# A minibinder for the Acinetobacter bereziniae DUF4265 protein

The target is a DUF4265 domain-containing protein from Acinetobacter bereziniae.

Target sequence: MEKGVERIIIPYYNVENILSKEIVFGKKINDNKYAIENIPLYVDNLALGDVLLVERLDDGKLYFEDLIEKSENSTVRIIFFKYDEVFVQKILKEIEGFGVSWVGFEGGSYFSMNIKKELNYKPIRDFLATYSSIVDYEESCLSDKHRNDLLLI

Starting binder: MTEEELLEMLTKAIAIAFSMEGDEQKFRFSFYGKTYFAHVVLEGDKLHVRVYDENGKEVLDEYVDASLFNN

A model of the two together, with the target as the first chain:
């Protein structure tokens, strides 16, 4: 398999309802199909490993057209209401303990998490809910598999 | 870490940096259940990639040709 990794531009409306763009890194499957290689930071309804239909425009850049295959990984974003480096790192370490991958700007209070489809989401969500007074979370892309995890008690 | 794991870490740090706009990026990320801090700077046609563990120990300090990755 030839390695073809490119930036993909994904237009989206931000929290202020202004058209913005996010750049994700995609691994080429063919000229029109790329799999997401990084944890999306801002766009909704996409996760690491999702296969995107893309179009190369006249500027030579790849643009998102549609989601054509779900990876069944999930994207969950968290924000700490009050930044405390020691506490932030403590919570992130607990999250790592579930096998969750995450990324965030250094010194920032906002993190994007990838939850692989093989992980049980229920204990992860319970953990986040335990800290709901100081950490907010958003299930920006919750796979059907992880939705089902929440239904099994 | 093995050479394969270090190459994987380098690749992931570059991918994260390329998803962000700007010539200089500072971020933290998880890798195999541990916390790392990255500082990636575009210096001419090279990316200078530095990664530190949670104790501040340097794990990677590499220059990578930026032309190896599409615009």
């Amino acid at each position: 398999m030839e390695k073809g990794v490119e930036r993909i531009i994904i237009p989206y409306y931000n929290v202020e309802n202004i058209l913005s763009k996010e750049i994700v890194f995609g691994k080429k499957i063919n000229d029109n199909k790329y799999a997401i290689e990084n944890i999306p930071l801002y766009v909704d309804n996409l996760a690491l490993g999702d296969v995107l239909l893309v179009e190369r425009l006249d500027d030579g850049k790849l643009y998102f057209e549609d989601l054509i295959e779900k990876s069944e990984n999930s994207t969950v974003r968290i924000i700490f209401f009050k930044y405390d480096e020691v506490f932030v790192q403590k919570i992130l370490k607990e999250i790592e303990g579930f096998g969750v991958s995450w990324v965030g700007f250094e010194g920032g209070s906002y993190f994007s998490m990838n939850i692989k489809k093989e992980l049980n989401y229920k204990p992860i969500r319970d953990f986040l809910a335990t800290y709901s007074s100081i950490v907010d979370y958003e299930e920006s892309c919750l796979s059907d598999k992880h939705r089902n995890d929440l239904l099994l008690i | 870490m093995t050479e394969e794991e270090l190459l994987e870490m380098l690749t992931k740090a570059i991918a994260i940096a390329f998803s962000m706009e700007g010539d200089e990026q500072k971020f933290r990320f998880s890798f195999y259940g541990k916390t790392y801090f990255a500082h990636v700077v575009l210096e001419g046609d090279k990316l200078h990639v530095r990664v530190y563990d949670e104790n501040g120990k340097e794990v990677l300090d590499e220059y990578v040709d930026a032309s190896l990755f599409n615009n």

Every structure and outcome here is a computed view of the interface, not a laboratory measurement.

## The strands facing target E106

The first mutant, K26Q+K34L, is predicted to bind worse than the starting design, which remains the running best. On the binder's first strand, Q26 keeps the lysine's packing and backbone hydrogen bond with target E106. On the second, L34 only grazes the target, as K34 did. Binder R28 loses contact with target L92, but the changed positions themselves offer little explanation.

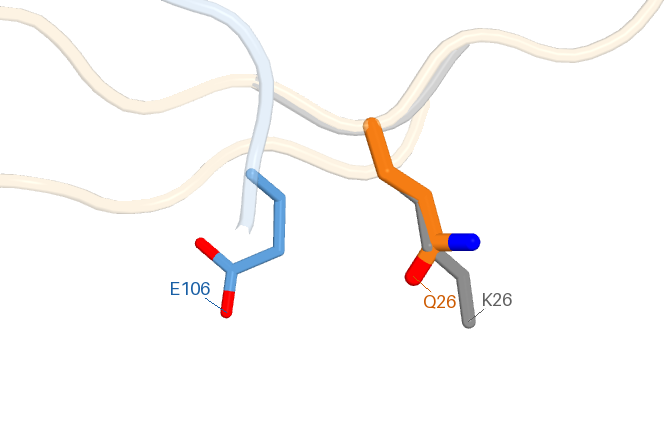
K26Q beside target E106, with the old side chain in gray, the new one in orange and the target in blue. These views use one predicted model apiece and draw its polar contacts as dashes; only those that persist from model to model count as bonds in the text.

Next comes F37H, on the second strand. Predicted outcome: a gain of affinity. The phenylalanine simply rests against target E106, whereas histidine also forms a hydrogen bond to it. A ring with a polar nitrogen probably suits this acidic neighbour better than a hydrocarbon ring does. F37H is carried forward.

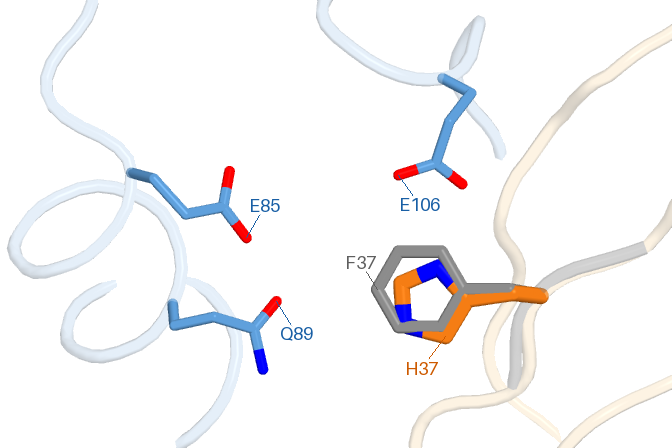
F37H with target E85, Q89 and E106.

Following S19A+H37Y, predicted binding is reduced, and neither change is kept. In the binder's helix, A19 makes the same faint contacts as serine. Y37 lies against target E106 but lacks the histidine's hydrogen bond, perhaps because its donor group sits farther out. That could explain the loss, although the two changes are not separated.

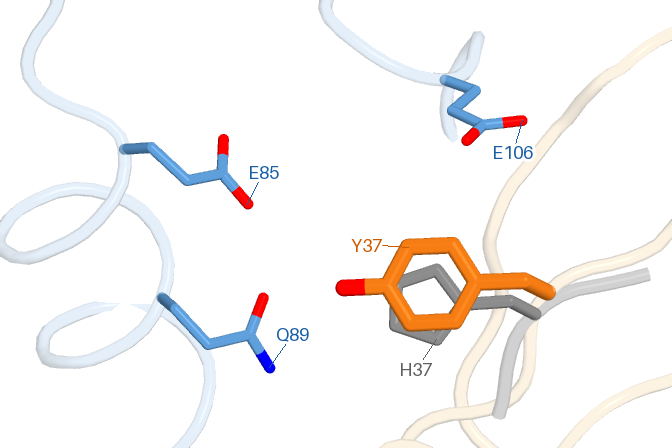
H37Y with target E85, Q89 and E106.

## The surface around target V103 and F25

The I16L mutant is expected to bind worse than the running best, so it is set aside. Both isoleucine and leucine reach from the helix to target V103. They differ only in where the side chain branches, and the contacts do not show why that matters.

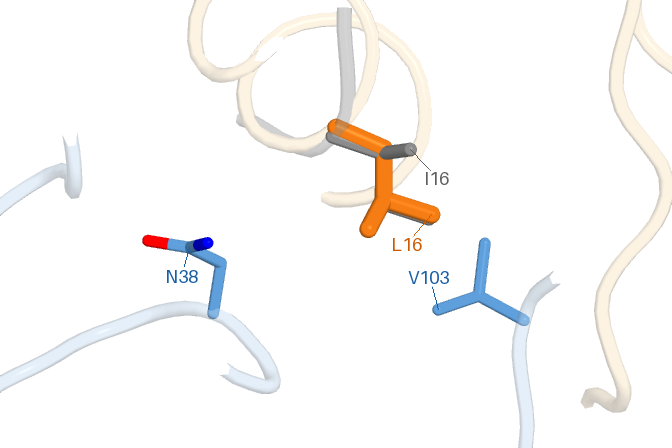
I16L near target N38 and V103.

For I16L+S19A+F69L, the predicted outcome is a gain of affinity, and all three changes enter the running best. L16 stays on target V103, and A19 now sits against target F105. In the binder's tail, L69 gives up the phenylalanine's contacts with target M1 and F25. Binder T11 gains contact with target F25 and a hydrogen bond to the backbone of target E2, while binder M20 leaves target L41 and F105.

The helix appears to settle differently. No single change can take the credit, and since I16L and S19A both appear in earlier, poorer mutants, context seems to matter.

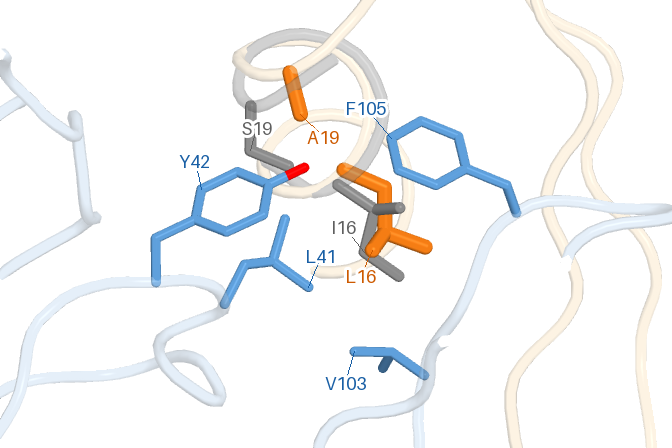
S19A and I16L with target L41, Y42, V103 and F105, the old binder laid onto the new pose.

After L10Y+F29D+E54Y, predicted binding is greatly reduced, and the binder can no longer be placed reliably. In the running best, which stands, L10 skims target M1, F29 covers target V103, and E54 forms a salt bridge with target K93. Putting a charge against valine and removing the salt bridge are both plausible costs, but there are no trustworthy new contacts to check.

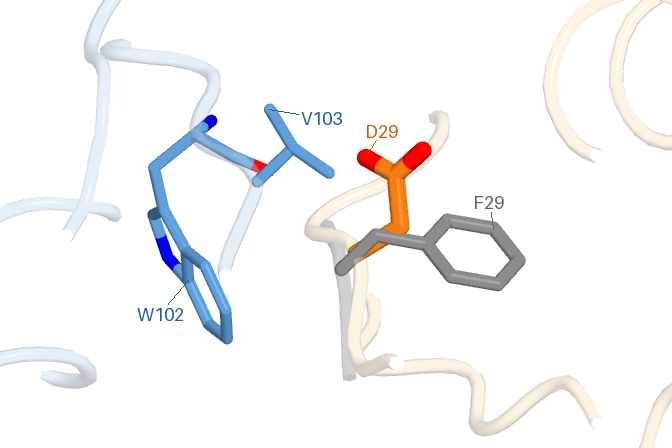
F29D with target W102 and V103.

The I14M+Q25N+R28E mutant is predicted to bind far worse and is dropped. M14 keeps the helix's contact with target F25, while the shorter N25 nearly loses target F105. On the first strand, R28 forms a salt bridge with target E85 and lies along target L92, W102, E106 and F111. E28 retains the backbone pairing with target G104 and gains a hydrogen bond to target Q89, but it leaves L92 and F111 and brings a negative charge close to E85. This charge reversal is the likeliest cause, though it is not tested alone.

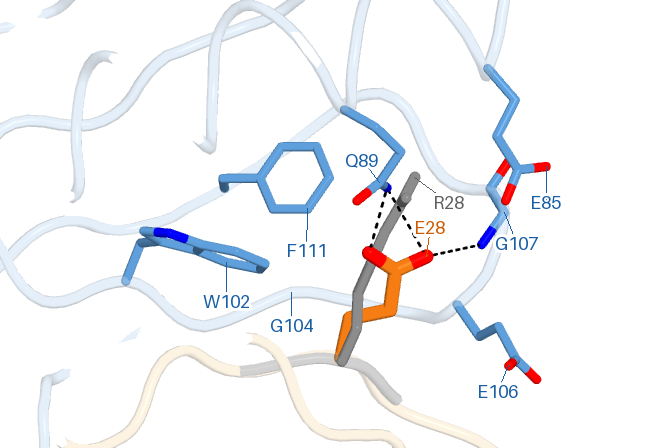
R28E among target E85, Q89, W102, G104, E106, G107 and F111.

Now take L7M+L16I+L69V. Predicted outcome: a loss of affinity, leaving the running best unchanged. M7 loses the leucine's contact with target M1, I16 still meets target V103, and V69 returns the tail to target M1 and F25. Binder T11 gives up target E2 and F25 as binder M20 regains target L41 and F105. This resembles the earlier arrangement, suggesting that tail and helix compete for one patch.

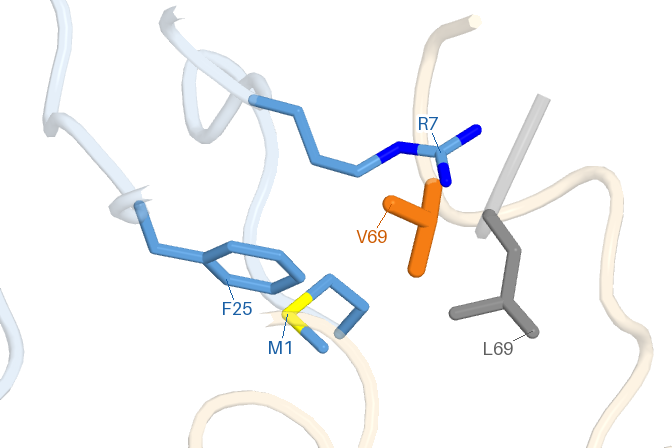
L69V with target M1, R7 and F25, the old binder laid onto the new pose.

With L16V+F29M, modelled binding is reduced, so L16 and F29 stay. Both replacements still touch target V103, but binder A19 loses its packing against target F105. A smaller valine and a flexible methionine may fill this hydrophobic region less well, even with the same partner.

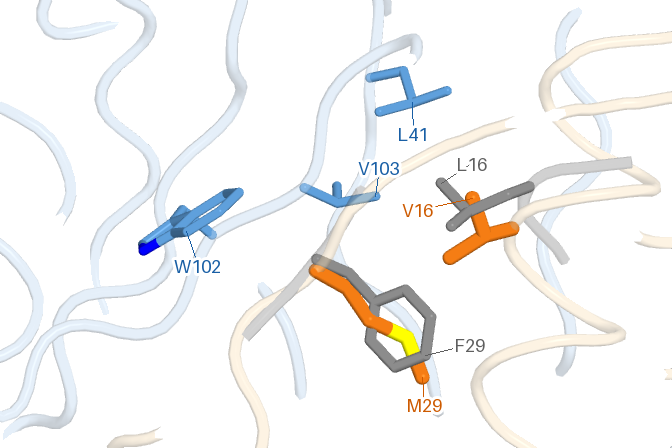
F29M and L16V around target L41, W102 and V103.

## The tail and the helix face

The N70Q mutant is predicted to bind worse and is not kept. N70 only brushes target R7, whereas Q70 hydrogen bonds to it through its backbone. Elsewhere, binder T11 loses its hydrogen bond to target E2, and binder R28 leaves target L92. A new hydrogen bond does not guarantee a better interface overall.

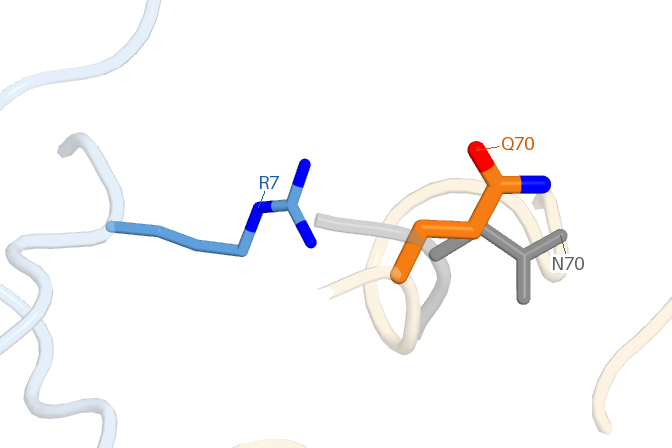
N70Q beside target R7.

For A19E, the prediction is essentially no change in affinity, and alanine stays. The glutamate trades contact with target F105 for target L41 and Y42, but also approaches the like charge of target E22. The added packing and the repulsion may roughly cancel.

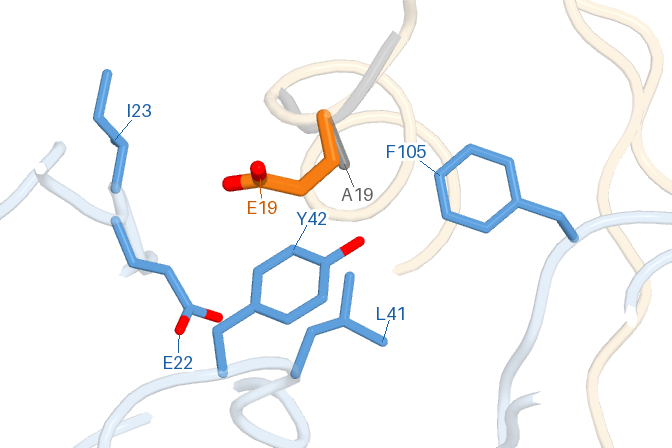
A19E with target E22, I23, L41, Y42 and F105.

Following A15W+L68W, computed binding is reduced, and both changes are discarded. A15 fits against target F25 and N38; tryptophan keeps F25 and reaches target V5 and E37 in place of N38. In the tail, W68 stays on target M1 but loses the backbone hydrogen bond to target R7. Binder T11 also comes away from target E2 and F25, so the extra bulk may be shifting the helix.

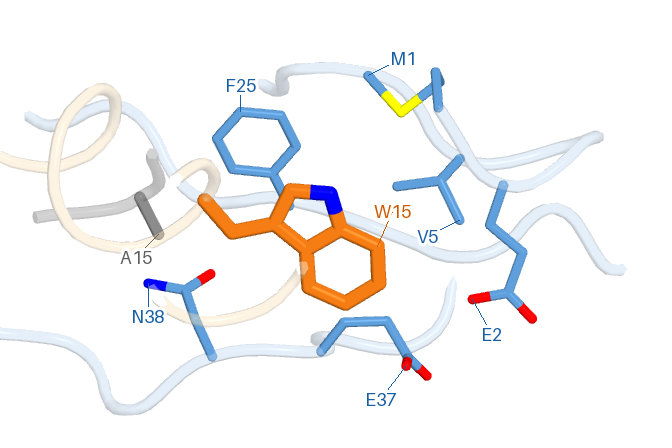
A15W with target M1, E2, V5, F25, E37 and N38.

The A15D+F18Y+F29V mutant is expected to bind far worse, and the running best stands. D15 loses target N38 and holds a carboxylate against the ring of target F25. Y18 keeps the phenylalanine's contacts with target R7, I23 and F25, and the smaller V29 still reaches target V103. Stripping water from a charge beside a hydrophobic surface is costly, which makes D15 a reasonable suspect, though the other changes may contribute.

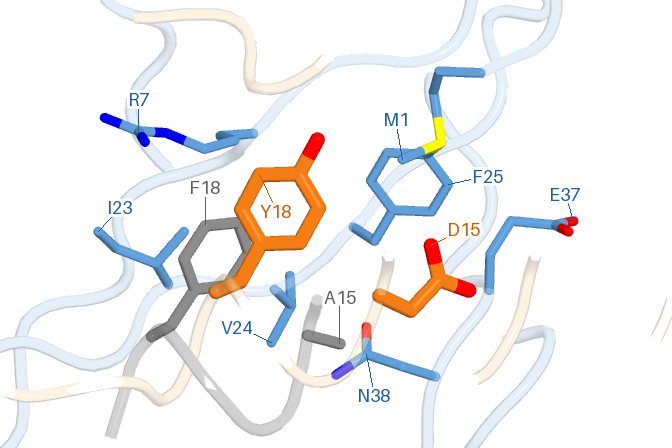
F18Y and A15D with target M1, R7, I23, V24, F25, E37 and N38.

Next is A13V+N70D. Predicted outcome: a gain of affinity, and both changes are carried forward. Helix position 13 makes no lasting target contact as either residue. D70 gains a backbone hydrogen bond to target R7, while binder I14 and F18 pick up target M1 and V24, respectively. Since Q70 makes the same kind of bond in a poorer mutant, that bond alone is an unlikely explanation. Aspartate's charge may suit the arginine, or V13 may act within the binder.

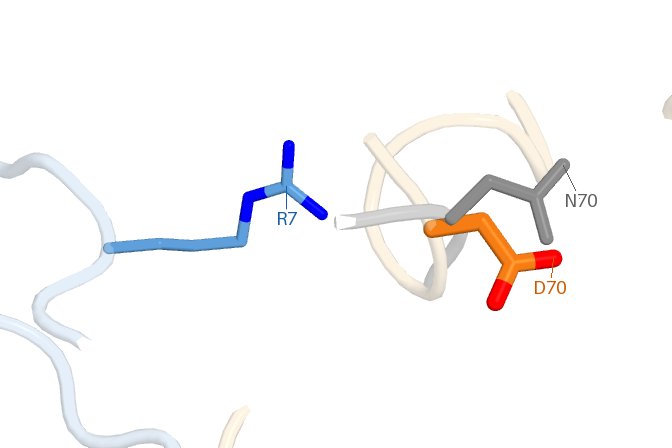
N70D beside target R7.

## The first strand and the helix beside it

After F27I, predicted binding is reduced, so phenylalanine stays. Both side chains reach from the first strand to target F105. In the helix, K12 gains target V103, while L7 and E8 lose target M1 and E2. The aromatic ring may help position the binder in a way that isoleucine cannot.

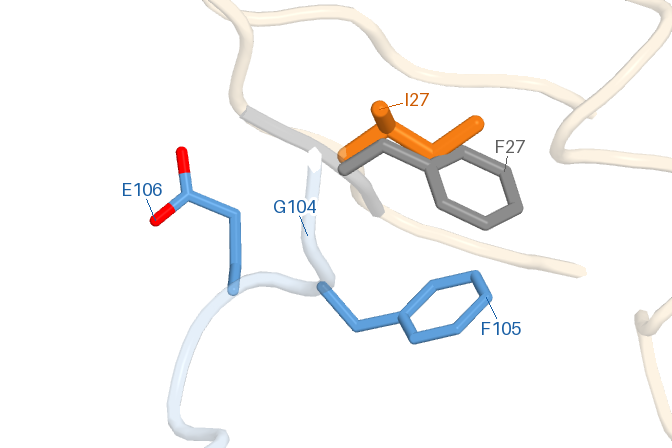
F27I with target G104, F105 and E106.

The A15L+A19F+F29L mutant is modelled as binding far worse and is dropped. L15 adds target V24 to the alanine's contacts. F19 presses against target E22, L41, Y42 and F105, a region that A19 only skims in the running best, and L29 stays on target V103. Meanwhile, binder L7 and E8 lose target M1 and E2. The larger side chains may lever the start of the helix away, although losing the ring at position 29 could also matter.

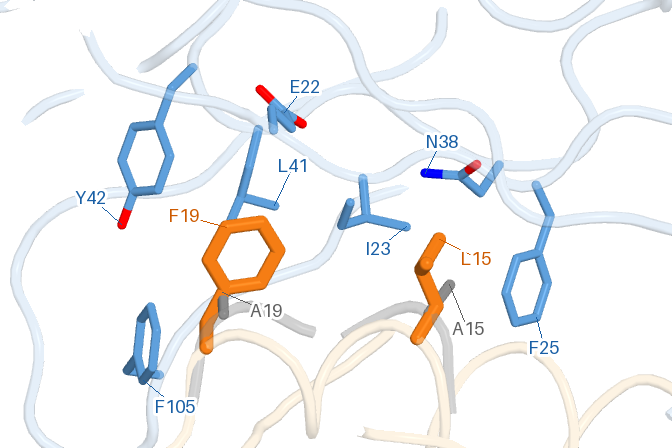
A19F and A15L with target E22, I23, F25, N38, L41, Y42 and F105.

For A15E+F18H+S30P, the predicted outcome is a large loss of affinity, with no dependable bound structure. The running best is retained; there, A15 and F18 cover target F25, and S30 pairs backbone to backbone with target W102. The changes make the helix face more polar and put proline, which has no backbone NH, into the pairing strand. Either could disrupt the interface, and their effects cannot be separated.

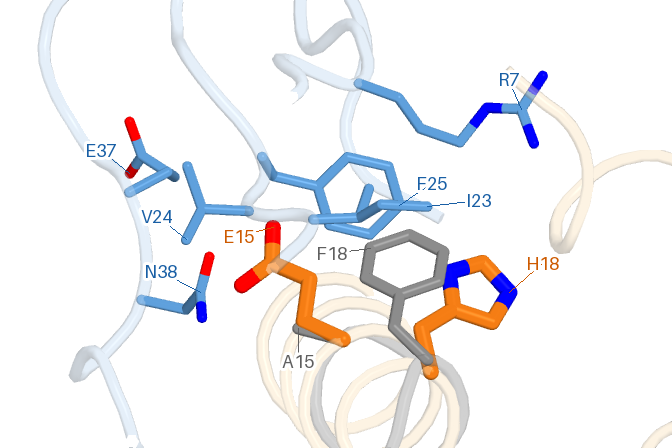
F18H and A15E with target R7, I23, V24, F25, E37 and N38, the mutant laid onto the earlier design's pose.

Following E8A, predicted binding is about the same, and E8 stays. Alanine removes the like-charge pairing with target E2 while still touching that residue, but binder K12 loses its hydrogen bond to the backbone of target E37. The repulsion may be weak to begin with, or its removal may be offset.

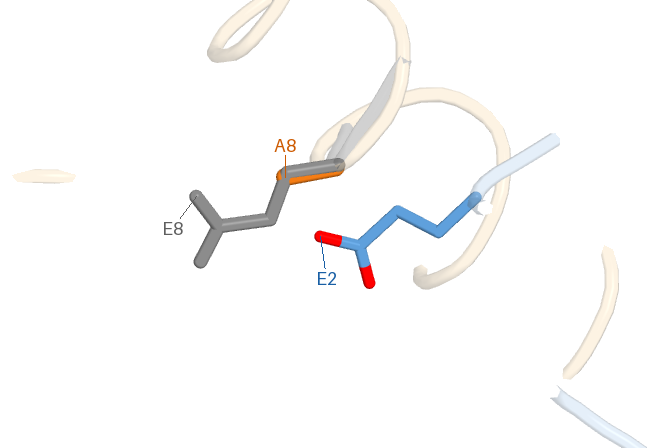
E8A beside target E2.

## The whole interface

The best design overall is A13V+I16L+S19A+F37H+F69L+N70D. It is predicted to bind far better than the start, and its interface is modelled with confidence.

Final binder: MTEEELLEMLTKVIALAFAMEGDEQKFRFSFYGKTYHAHVVLEGDKLHVRVYDENGKEVLDEYVDASLLDN

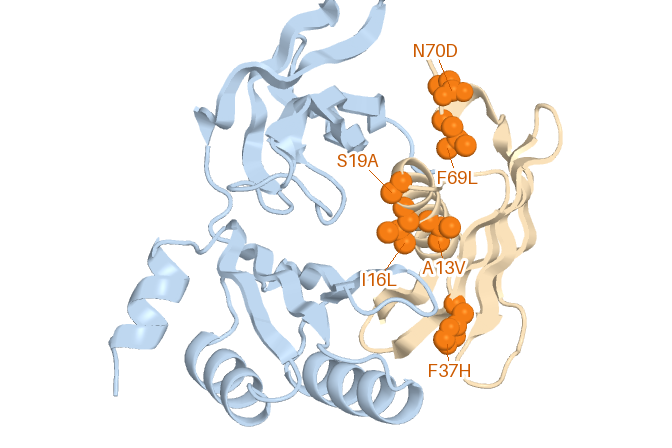
The final complex, with the target in pale blue, the binder in pale orange and the side chains that differ from the start as orange spheres.

The predictions favor a binder strand that pairs with the target's backbone, joining binder K26, R28 and S30 to target E106, G104 and W102. Around it, they favor arginine at 28 near target E85, and phenylalanines at 27 and 29 against target F105 and V103. Binder H37 offers a hydrogen bond to target E106, and binder E54 a salt bridge to target K93. Of these choices, only H37 and F27 are supported by single changes.

On the helix, the favored pattern is hydrophobic I14 and F18 around target F25, T11 bonding to the backbone of target E2, and small alanines at 15 and 19, although 19 tolerates glutamate. Leucine at 16 is favored only in combination with other changes. In the tail, the preferred design has L69 leaving target F25 to the helix, and an acidic residue near target R7, introduced together with V13.

The predictions disfavor mutants with charge or bulk at binder position 15, an acid at 28, a replacement for F29, or proline at 30. All of these come from combined changes, so they are cautions rather than separately established rules.